A protein surface that mixes hydrophobic side chains with carboxylates and exposed backbone poses a double problem: a binder must cover the nonpolar parts while replacing the hydrogen bonds that the polar parts make with water. The site considered here, on a bacterial DsrE family protein, is such a surface, and the binder is a nanobody. All structures and binding outcomes described here come from computation, not measurement.

The target's sequence is: MKLGIIIYSDDPETVWNTFRFALKATEEGELVTVFLTGRGVEADTDVLDTGRFEVNELKRRFLAAGGVLLCCGTCSMTLRGKTPVSASKGGLKDMLDIIRDSDRVLTF

The starting nanobody is: EVQLVESGGGLVQPGRSLTLSCAASGFSFRFTQMGWYRQAPGKQRELVAAIRYDQIKYADSVKGRFTISRDNAKNSIYLQMNSLRPEDTALYYCAADKNKKSFDYWGQGTQVTVSS

Predicted complex (target, then binder):
Amino acid sequence: MKLGIIIYSDDPETVWNTFRFALKATEEGELVTVFLTGRGVEADTDVLDTGRFEVNELKRRFLAAGGVLLCCGTCSMTLRGKTPVSASKGGLKDMLDIIRDSDRVLTF
Amino acid sequence: EVQLVESGGGLVQPGRSLTLSCAASGFSFRFTQMGWYRQAPGKQRELVAAIRYDQIKYADSVKGRFTISRDNAKNSIYLQMNSLRPEDTALYYCAADKNKKSFDYWGQGTQVTVSS
Repeated sequence: MKLGIIIYSDDPETVWNTFRFALKATEEGELVTVFLTGRGVEADTDVLDTGRFEVNELKRRFLAAGGVLLCCGTCSMTLRGKTPVSASKGGLKDMLDIIRDSDRVLTF
Repeated sequence: EVQLVESGGGLVQPGRSLTLSCAASGFSFRFTQMGWYRQAPGKQRELVAAIRYDQIKYADSVKGRFTISRDNAKNSIYLQMNSLRPEDTALYYCAADKNKKSFDYWGQGTQVTVSS
């Protein structure tokens, strides 16, 4: 299955659980693409990695398992002045292409 | 309509290099998983390399010798084959996973023959 996951939330527990699920799906053989947009771009900064919710470690494992991670360049750099750490920079065209290519799309 | 067109096969001596190309059309290329398969006479078709966006996988038998790459502007994937061996002789197929099945579109194949 091709699974698209769009993360709008900057809540650490929500983002942490979403990457736990994304990693599990990838390990089970699903083709998973995650796109960070809006406040969700904070998932690819040090802001959400509070020690209690180890978001950066889950991201690392997700990528190592074959996951694809993009983030909205406008939302991170233009609006927030923050540079993505692990994610490839993307835009609305990439988000639309992810949705068109996926069998299921989930938003958090 | 999905179309996959391979090119670049030929006869080469052991130890030399060859580059295969696959031009794709009829689908959203950037996030679609694509790959190279090969089939030697009397054997089953086997995966050589696969690419999805920036994620790449290789068969163990070709790691370190073959490189898959993608050019999104040309809607093409490539297979750079270095240090070719007689056991690399096969019909090489380009494939795409467009629908919910693993690799459900196939090209016609391009022959690679490695012989003295």

Residues are numbered sequentially along each chain, without an antibody numbering scheme. The target's strands present Leu31, Thr33, Val68 and Leu70, beside a helix carrying Asp94, Asp97, Ile98 and Asp101. In the starting design, which is the first running best, the binder's CDR1 spans strands and helix, CDR2 meets the strands and the loop at Gly66 and Gly67, and CDR3 lies by target Lys2. Every swap is made in the binder.

The first design swaps phenylalanine 31 to histidine and glutamine 55 to serine, and is expected to be a much weaker binder than the running best. In CDR1, Phe31 rests against target Thr33, Leu70, Ile98 and the helix's aspartates, while Gln55 in CDR2 hydrogen-bonds to the backbone of target Gly67. The variant cannot be placed reliably, so its contacts are unknown. A more polar ring and a shorter side chain may fill these places poorly.

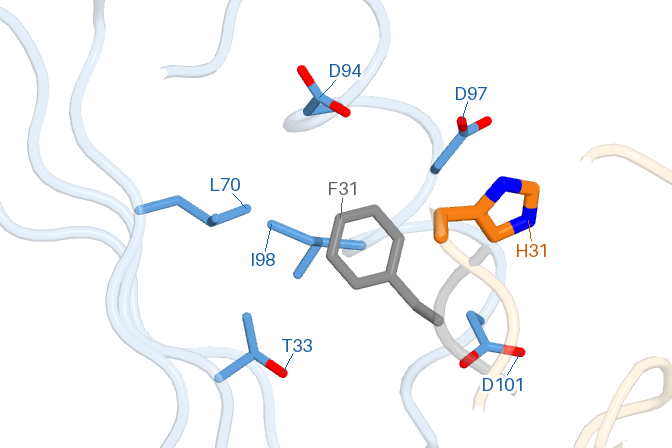
Phenylalanine 31 to histidine, with the old side chain gray, the new one orange, and target residues including Thr33, Leu70 and Ile98 blue. Throughout, dashed lines are the polar contacts of just the one model drawn; the description keeps to bonds found in a majority of the models.

Serine 28 to arginine, phenylalanine 31 to aspartate and aspartate 97 to lysine together are expected to give a much weaker binder. No dependable complex emerges. An aspartate at binder position 31 would remove the ring's packing and bring negative charge toward target Asp94, Asp97 and Asp101, a plausible penalty, although the other swaps may contribute.

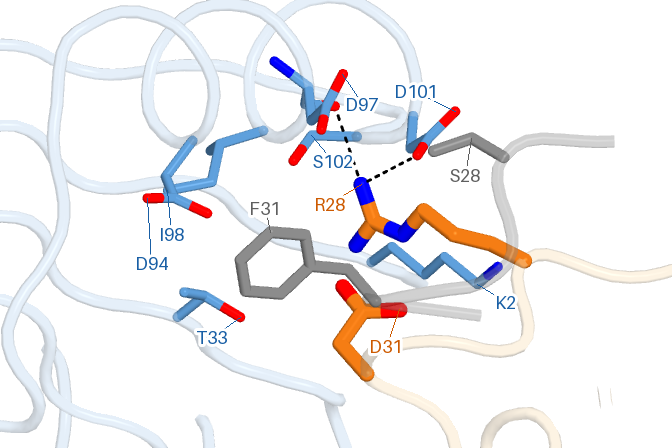
Phenylalanine 31 to aspartate and serine 28 to arginine, with target Asp94, Asp97, Ile98 and Asp101.

With glutamine 33 to leucine and glutamine 55 to asparagine, the nanobody is expected to be a weaker binder. Its original Gln33 lies against target Leu31, and its Gln55 against the target's glycine loop. Both swaps look chemically mild for these surroundings, and with the new arrangement uncertain, the contacts do not explain the loss.

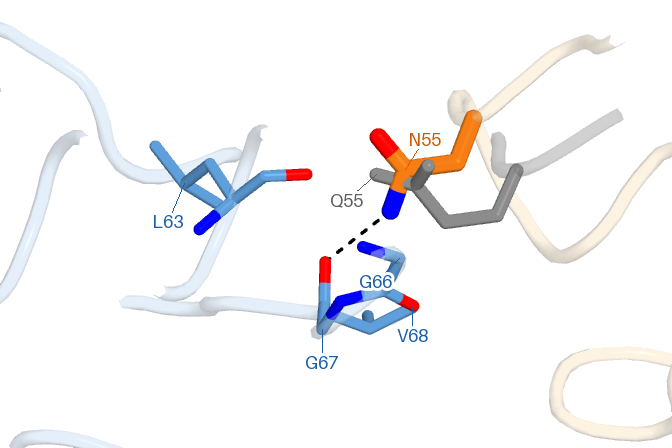
Glutamine 55 to asparagine beside target Gly66, Gly67 and Val68.

A design combining aspartate 54 to leucine, asparagine 99 to glycine and lysine 100 to arginine is expected to bind about as well as the running best, and is not kept. Binder Leu54 only grazes target Ser88, Gly99 makes a backbone hydrogen bond with target Met1, and Arg100 has no lasting partner. Elsewhere the binder gains salt bridges to target Asp97 and Glu30, but its Phe31 loses target Leu70 and Asp94. Gains and losses may cancel.

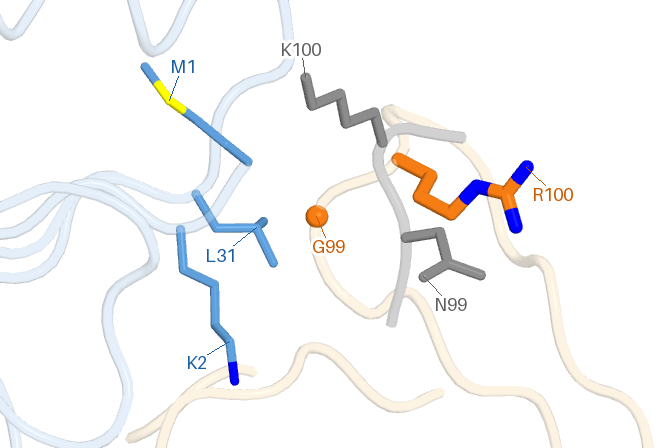
Asparagine 99 to glycine and lysine 100 to arginine near target Met1, Lys2 and Leu31, with the old binder laid onto the new pose.

Swapping phenylalanine 31 to arginine, glutamine 55 to alanine and lysine 100 to tyrosine is expected to make a far weaker binder. Arginine might seem suited to the acidic helix, but the phenyl ring it replaces also covers target Leu70 and Ile98, where a charged group is probably costly. Alanine also lacks the amide that binder Gln55 offers the glycine loop. No trustworthy pose is available to check either idea.

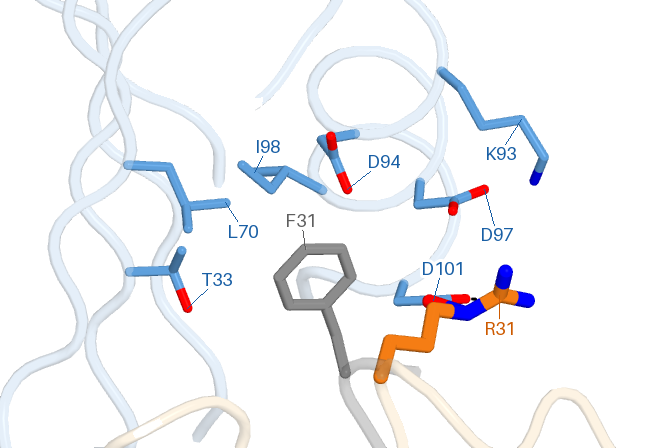
Phenylalanine 31 to arginine among target Thr33, Leu70, Asp94, Asp97, Ile98 and Asp101.

The design with phenylalanine 31 to asparagine and arginine 52 to phenylalanine is expected to be a much weaker binder. In CDR2, Arg52 does two jobs: it lies against target Leu31 and Val68, and it hydrogen-bonds to target Thr33 and the backbone of Val32 and Gly66. Phenylalanine could imitate only the packing. With the ring at binder position 31 also gone, the variant finds no convincing placement.

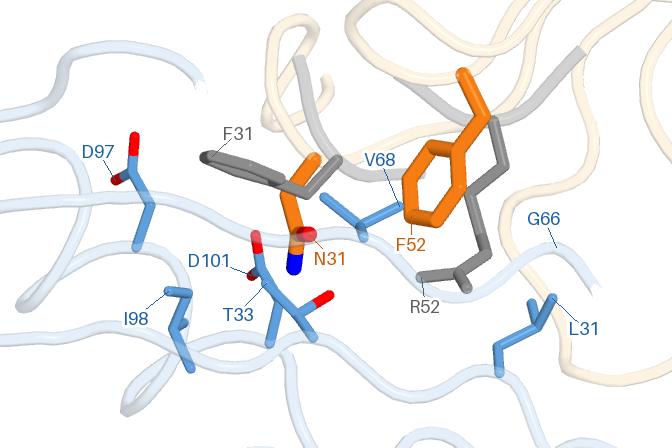
Phenylalanine 31 to asparagine and arginine 52 to phenylalanine, with target Leu31, Thr33, Val68 and Ile98.

When the swaps are phenylalanine 31 to arginine, glutamine 33 to phenylalanine and arginine 52 to tryptophan, a much weaker binder is expected. The new contacts are unresolved. Aromatic bulk at the positions facing target Leu31 apparently cannot make up for the original ring's packing and the original arginine's hydrogen bonds.

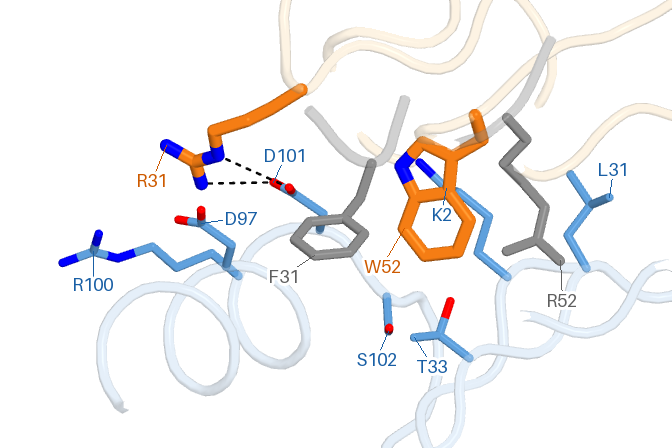
Arginine 52 to tryptophan and phenylalanine 31 to arginine, with target Leu31, Thr33, Asp97 and Asp101.

Serine 28 to histidine, arginine 52 to leucine and asparagine 99 to aspartate yield a design expected to be a far weaker binder. Binder Ser28 and Asn99 only brush the target, so suspicion falls on the loss of Arg52, whose hydrogen bonds a leucine side chain cannot make. The variant has no reliable pose, however, and the other new residues could bring penalties of their own.

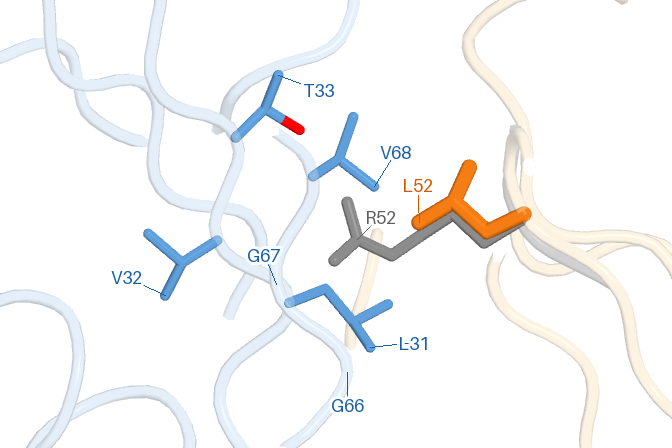
Arginine 52 to leucine near target Leu31, Val32, Thr33 and Gly66, with the variant laid onto the earlier pose.

Carrying aspartate 54 to isoleucine, glutamine 55 to asparagine and lysine 100 to arginine, the next design is expected to be a much weaker binder. It shortens the side chain that reaches target Gly67 and keeps a positive charge at a position near target Arg104. Its binding geometry is uncertain, and the old contacts do not account for so large a drop.

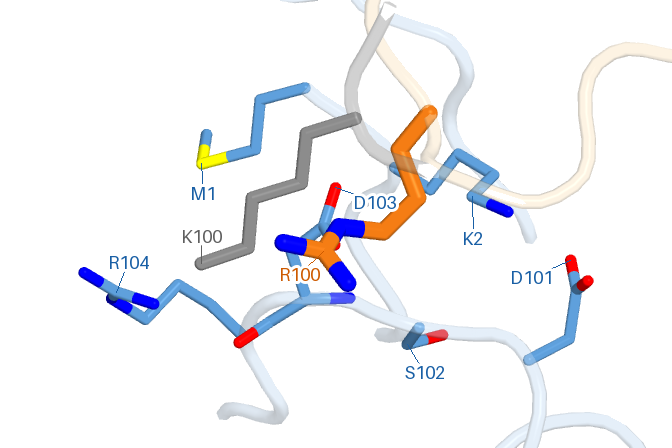
Lysine 100 to arginine near target Asp103 and Arg104, with the variant laid onto the earlier pose.

With arginine 30 to lysine, asparagine 99 to glycine and lysine 101 to tyrosine, the nanobody is expected to be a stronger binder, and it becomes the running best. Where binder Arg30 forms a salt bridge with target Asp94, Lys30 pairs with both Asp94 and Asp97. Binder Ser28 and Thr32 gain hydrogen bonds to target Asp101 and Lys2, respectively, although the binder's Phe31 now covers only target Thr33, Asp97 and Ile98. In CDR3, Gly99 touches lightly and Tyr101 has no steady partner. Better polar pairing along the helix may explain the gain, but no swap is isolated.

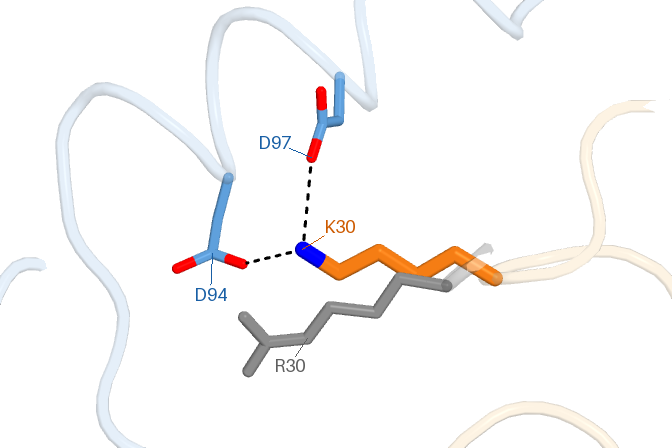
Arginine 30 to lysine beside target Asp94 and Asp97.

On this background, serine 28 to glycine, glutamine 33 to leucine and arginine 52 to asparagine are expected to produce a weaker binder. Binder Leu33 keeps the contact with target Leu31, but Gly28 loses the hydrogen bond to target Asp101. Binder Asn52 merely skims the strands and loop, which suggests that a polar group here needs arginine's reach to be useful.

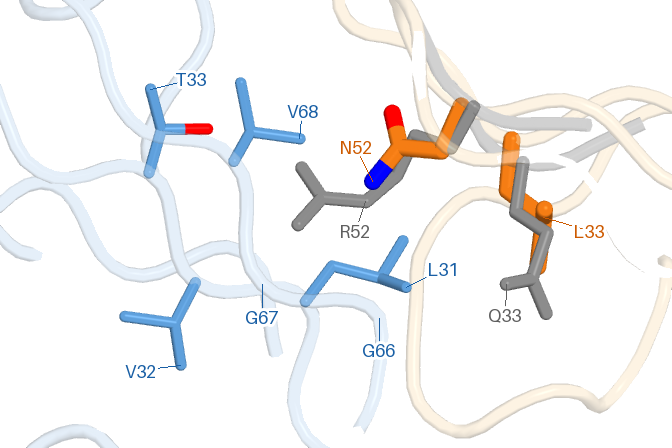
Arginine 52 to asparagine and glutamine 33 to leucine, with target Leu31, Thr33, Gly66 and Val68.

A design that swaps serine 28 to threonine, lysine 98 to proline and glycine 99 to leucine is expected to be a much weaker binder. Binder Lys98 and Gly99 make only glancing contacts around target Lys2 and Leu31, and the variant cannot be positioned with confidence. Introducing proline while removing glycine may restrict the CDR3 backbone to unsuitable shapes.

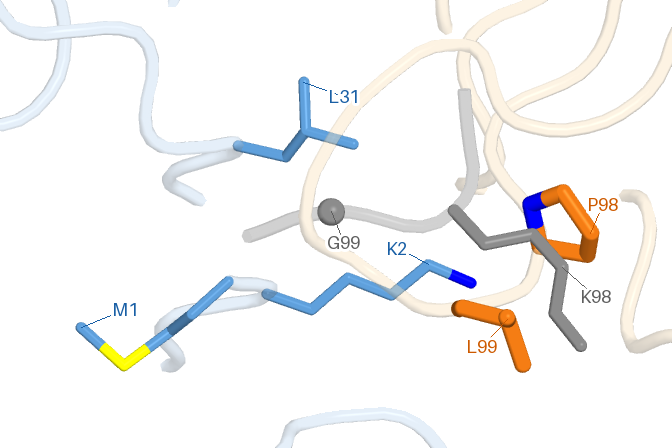
Glycine 99 to leucine and lysine 98 to proline near target Met1, Lys2 and Leu31, with the variant laid onto the earlier pose.

From serine 28 to threonine, arginine 52 to phenylalanine and lysine 100 to isoleucine, a far weaker binder is expected. Binder Thr28 preserves the hydrogen bond to target Asp101. Binder Phe52 lies against target Leu31, Val32 and Val68 but makes none of arginine's hydrogen bonds, suggesting that packing alone is insufficient here. The binder also loses contact with target Glu30 at position 100 and with target Thr33 at position 31.

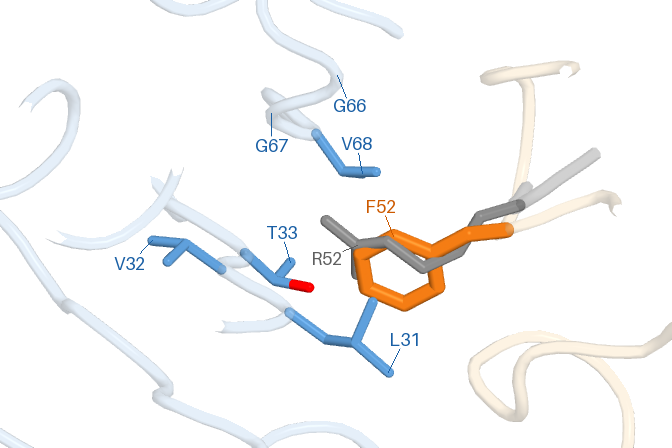
Arginine 52 to phenylalanine with target Leu31, Val32, Thr33 and Val68.

Serine 28 to aspartate, phenylalanine 31 to arginine and glycine 99 to phenylalanine are expected to make a much weaker binder. No credible complex results. Judging from the running best, a carboxylate would face target Asp101 in place of a hydrogen-bonding hydroxyl, and a charge would replace the ring on target Ile98. Either could be unfavorable, as could the added bulk in CDR3.

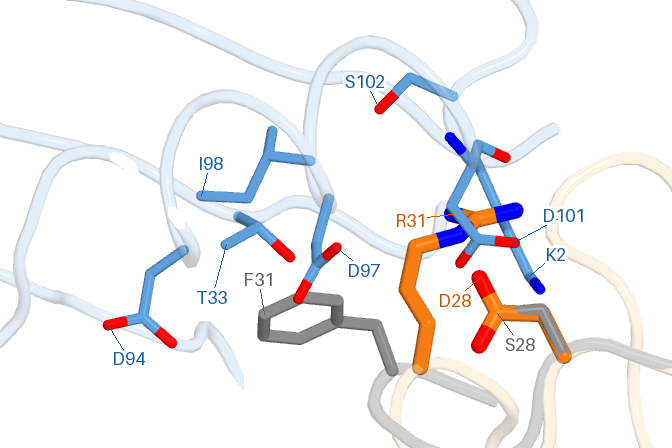
Phenylalanine 31 to arginine and serine 28 to aspartate near target Asp97, Ile98 and Asp101, with the variant laid onto the earlier pose.

The design with glutamine 33 to leucine and lysine 100 to alanine is expected to be a stronger binder, and both swaps join the running best. Binder Leu33 lies against target Leu31 as glutamine does, plausibly with a better nonpolar match. Binder Ala100 gives up lysine's contact with target Glu30, which the binder's Tyr101 now touches and hydrogen-bonds, and Gln55 gains contact with target Val68. Since Leu33 also appears in designs predicted to be weaker, the credit belongs to the pair in this setting.

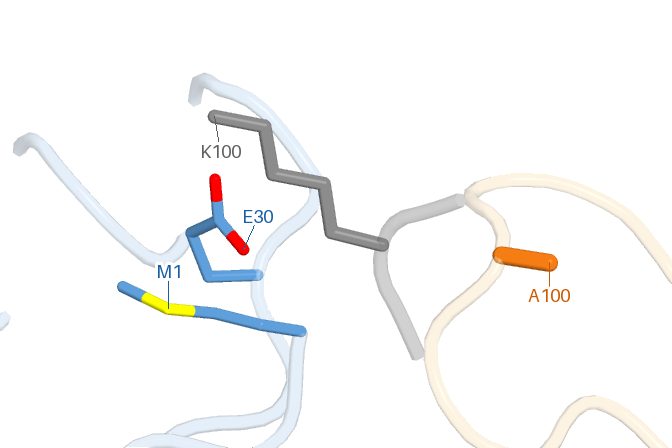
Lysine 100 to alanine with target Met1 and Glu30.

Swapping phenylalanine 31 to asparagine and tyrosine 101 to phenylalanine is expected to give a much weaker binder. The first swap removes the ring from target Thr33, Asp97 and Ile98, and the second removes the hydroxyl that probably bonds to target Glu30. The variant's pose is unreliable, but the outcome matches every earlier replacement of binder Phe31.

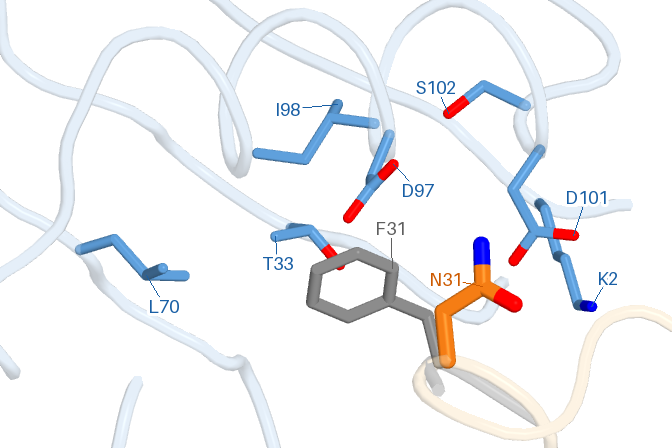
Phenylalanine 31 to asparagine near target Thr33, Asp97 and Ile98, with the variant laid onto the earlier pose.

With phenylalanine 31 to arginine, tyrosine 53 to isoleucine and glutamine 55 to methionine, a far weaker binder is expected. Besides its ring at position 31, the binder loses the tyrosine covering target Val68 and Leu70 and the amide beside the glycine loop. The new contacts cannot be established, though losing both aromatic faces probably leaves the nonpolar patch poorly covered.

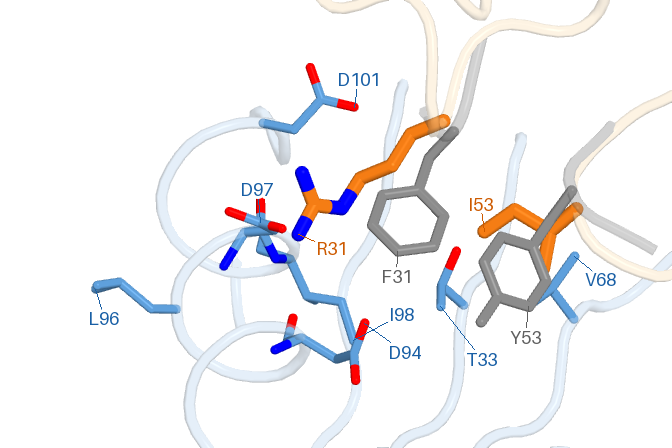
Phenylalanine 31 to arginine and tyrosine 53 to isoleucine near target Thr33, Val68 and Ile98, with the variant laid onto the earlier pose.

Phenylalanine 29 to isoleucine, glutamine 55 to asparagine and aspartate 97 to serine give a design that is expected to be a stronger binder, and all three are kept. Binder Asn55 trades glutamine's packing for a hydrogen bond to the backbone of target Gly66. Binder Ile29 has no steady contact and Ser97 only grazes target Leu31, so any effect of theirs is probably indirect. The binder's Phe31 gains target Val68, its Arg52 bonds to the backbone of target Leu31, and its Lys98 takes over from Gly99 in bonding to target Met1, while its Tyr101 leaves target Glu30. Given the earlier outcomes with Asn55, that residue's value may depend on its neighbors.

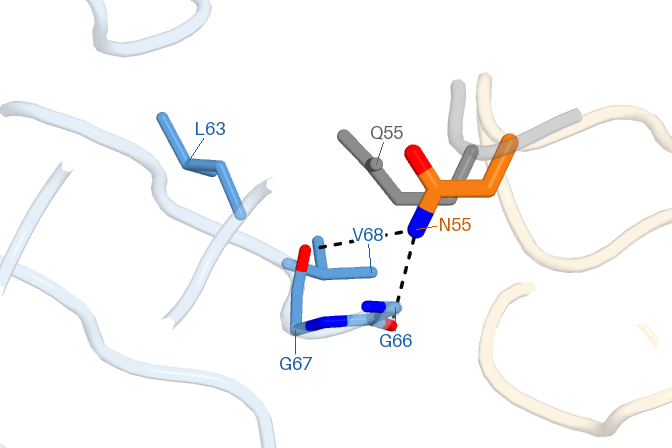
Glutamine 55 to asparagine with target Leu63, Gly66, Gly67 and Val68.

This design is the best overall. Its interface is modelled with confidence, and it is expected to be a much stronger binder than the starting nanobody, from which it differs by Ile29, Lys30, Leu33, Asn55, Ser97, Gly99, Ala100 and Tyr101.

Its sequence is: EVQLVESGGGLVQPGRSLTLSCAASGFSIKFTLMGWYRQAPGKQRELVAAIRYDNIKYADSVKGRFTISRDNAKNSIYLQMNSLRPEDTALYYCAASKGAYSFDYWGQGTQVTVSS

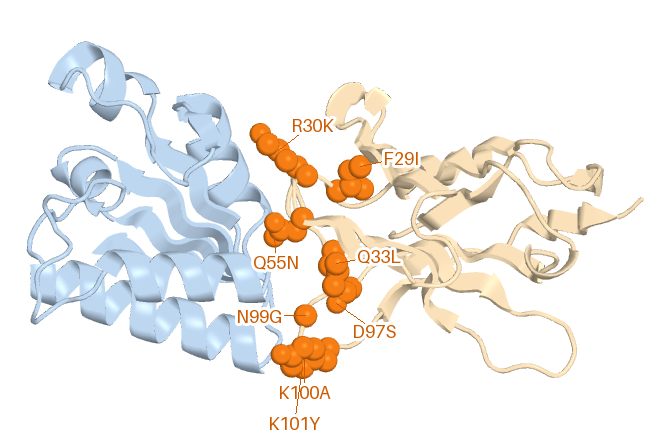
The whole final complex, with the target pale blue, the binder pale orange and the side chains that differ from the start as orange spheres.

For this target, the predictions favor a nonpolar center with well-placed polar partners around it. The binder's Phe31 covers target Thr33, Val68 and Ile98, flanked by Tyr53 on target Val68 and Leu70 and by Leu33 on target Leu31. Binder position 52 favors arginine, which both packs on the strands and hydrogen-bonds to them. Along the acidic helix, the favored design offers a lysine at 30 to target Asp94 and Asp97 and a small hydroxyl at 28 to target Asp101, while its Thr32 bonds to target Lys2. At the rim, binder Asn55, Lys98, Ala100 and Tyr101 bond to the target's backbone at Gly66, Met1, Gly29 and Glu27, respectively.

The predictions disfavor polar or charged replacements for binder Phe31, shorter or hydrophobic replacements for Arg52 and, more tentatively, proline at 98 or bulk at 99. Because the swaps always come in combination, the patterns that recur at binder positions 31 and 52 are the firmest guide.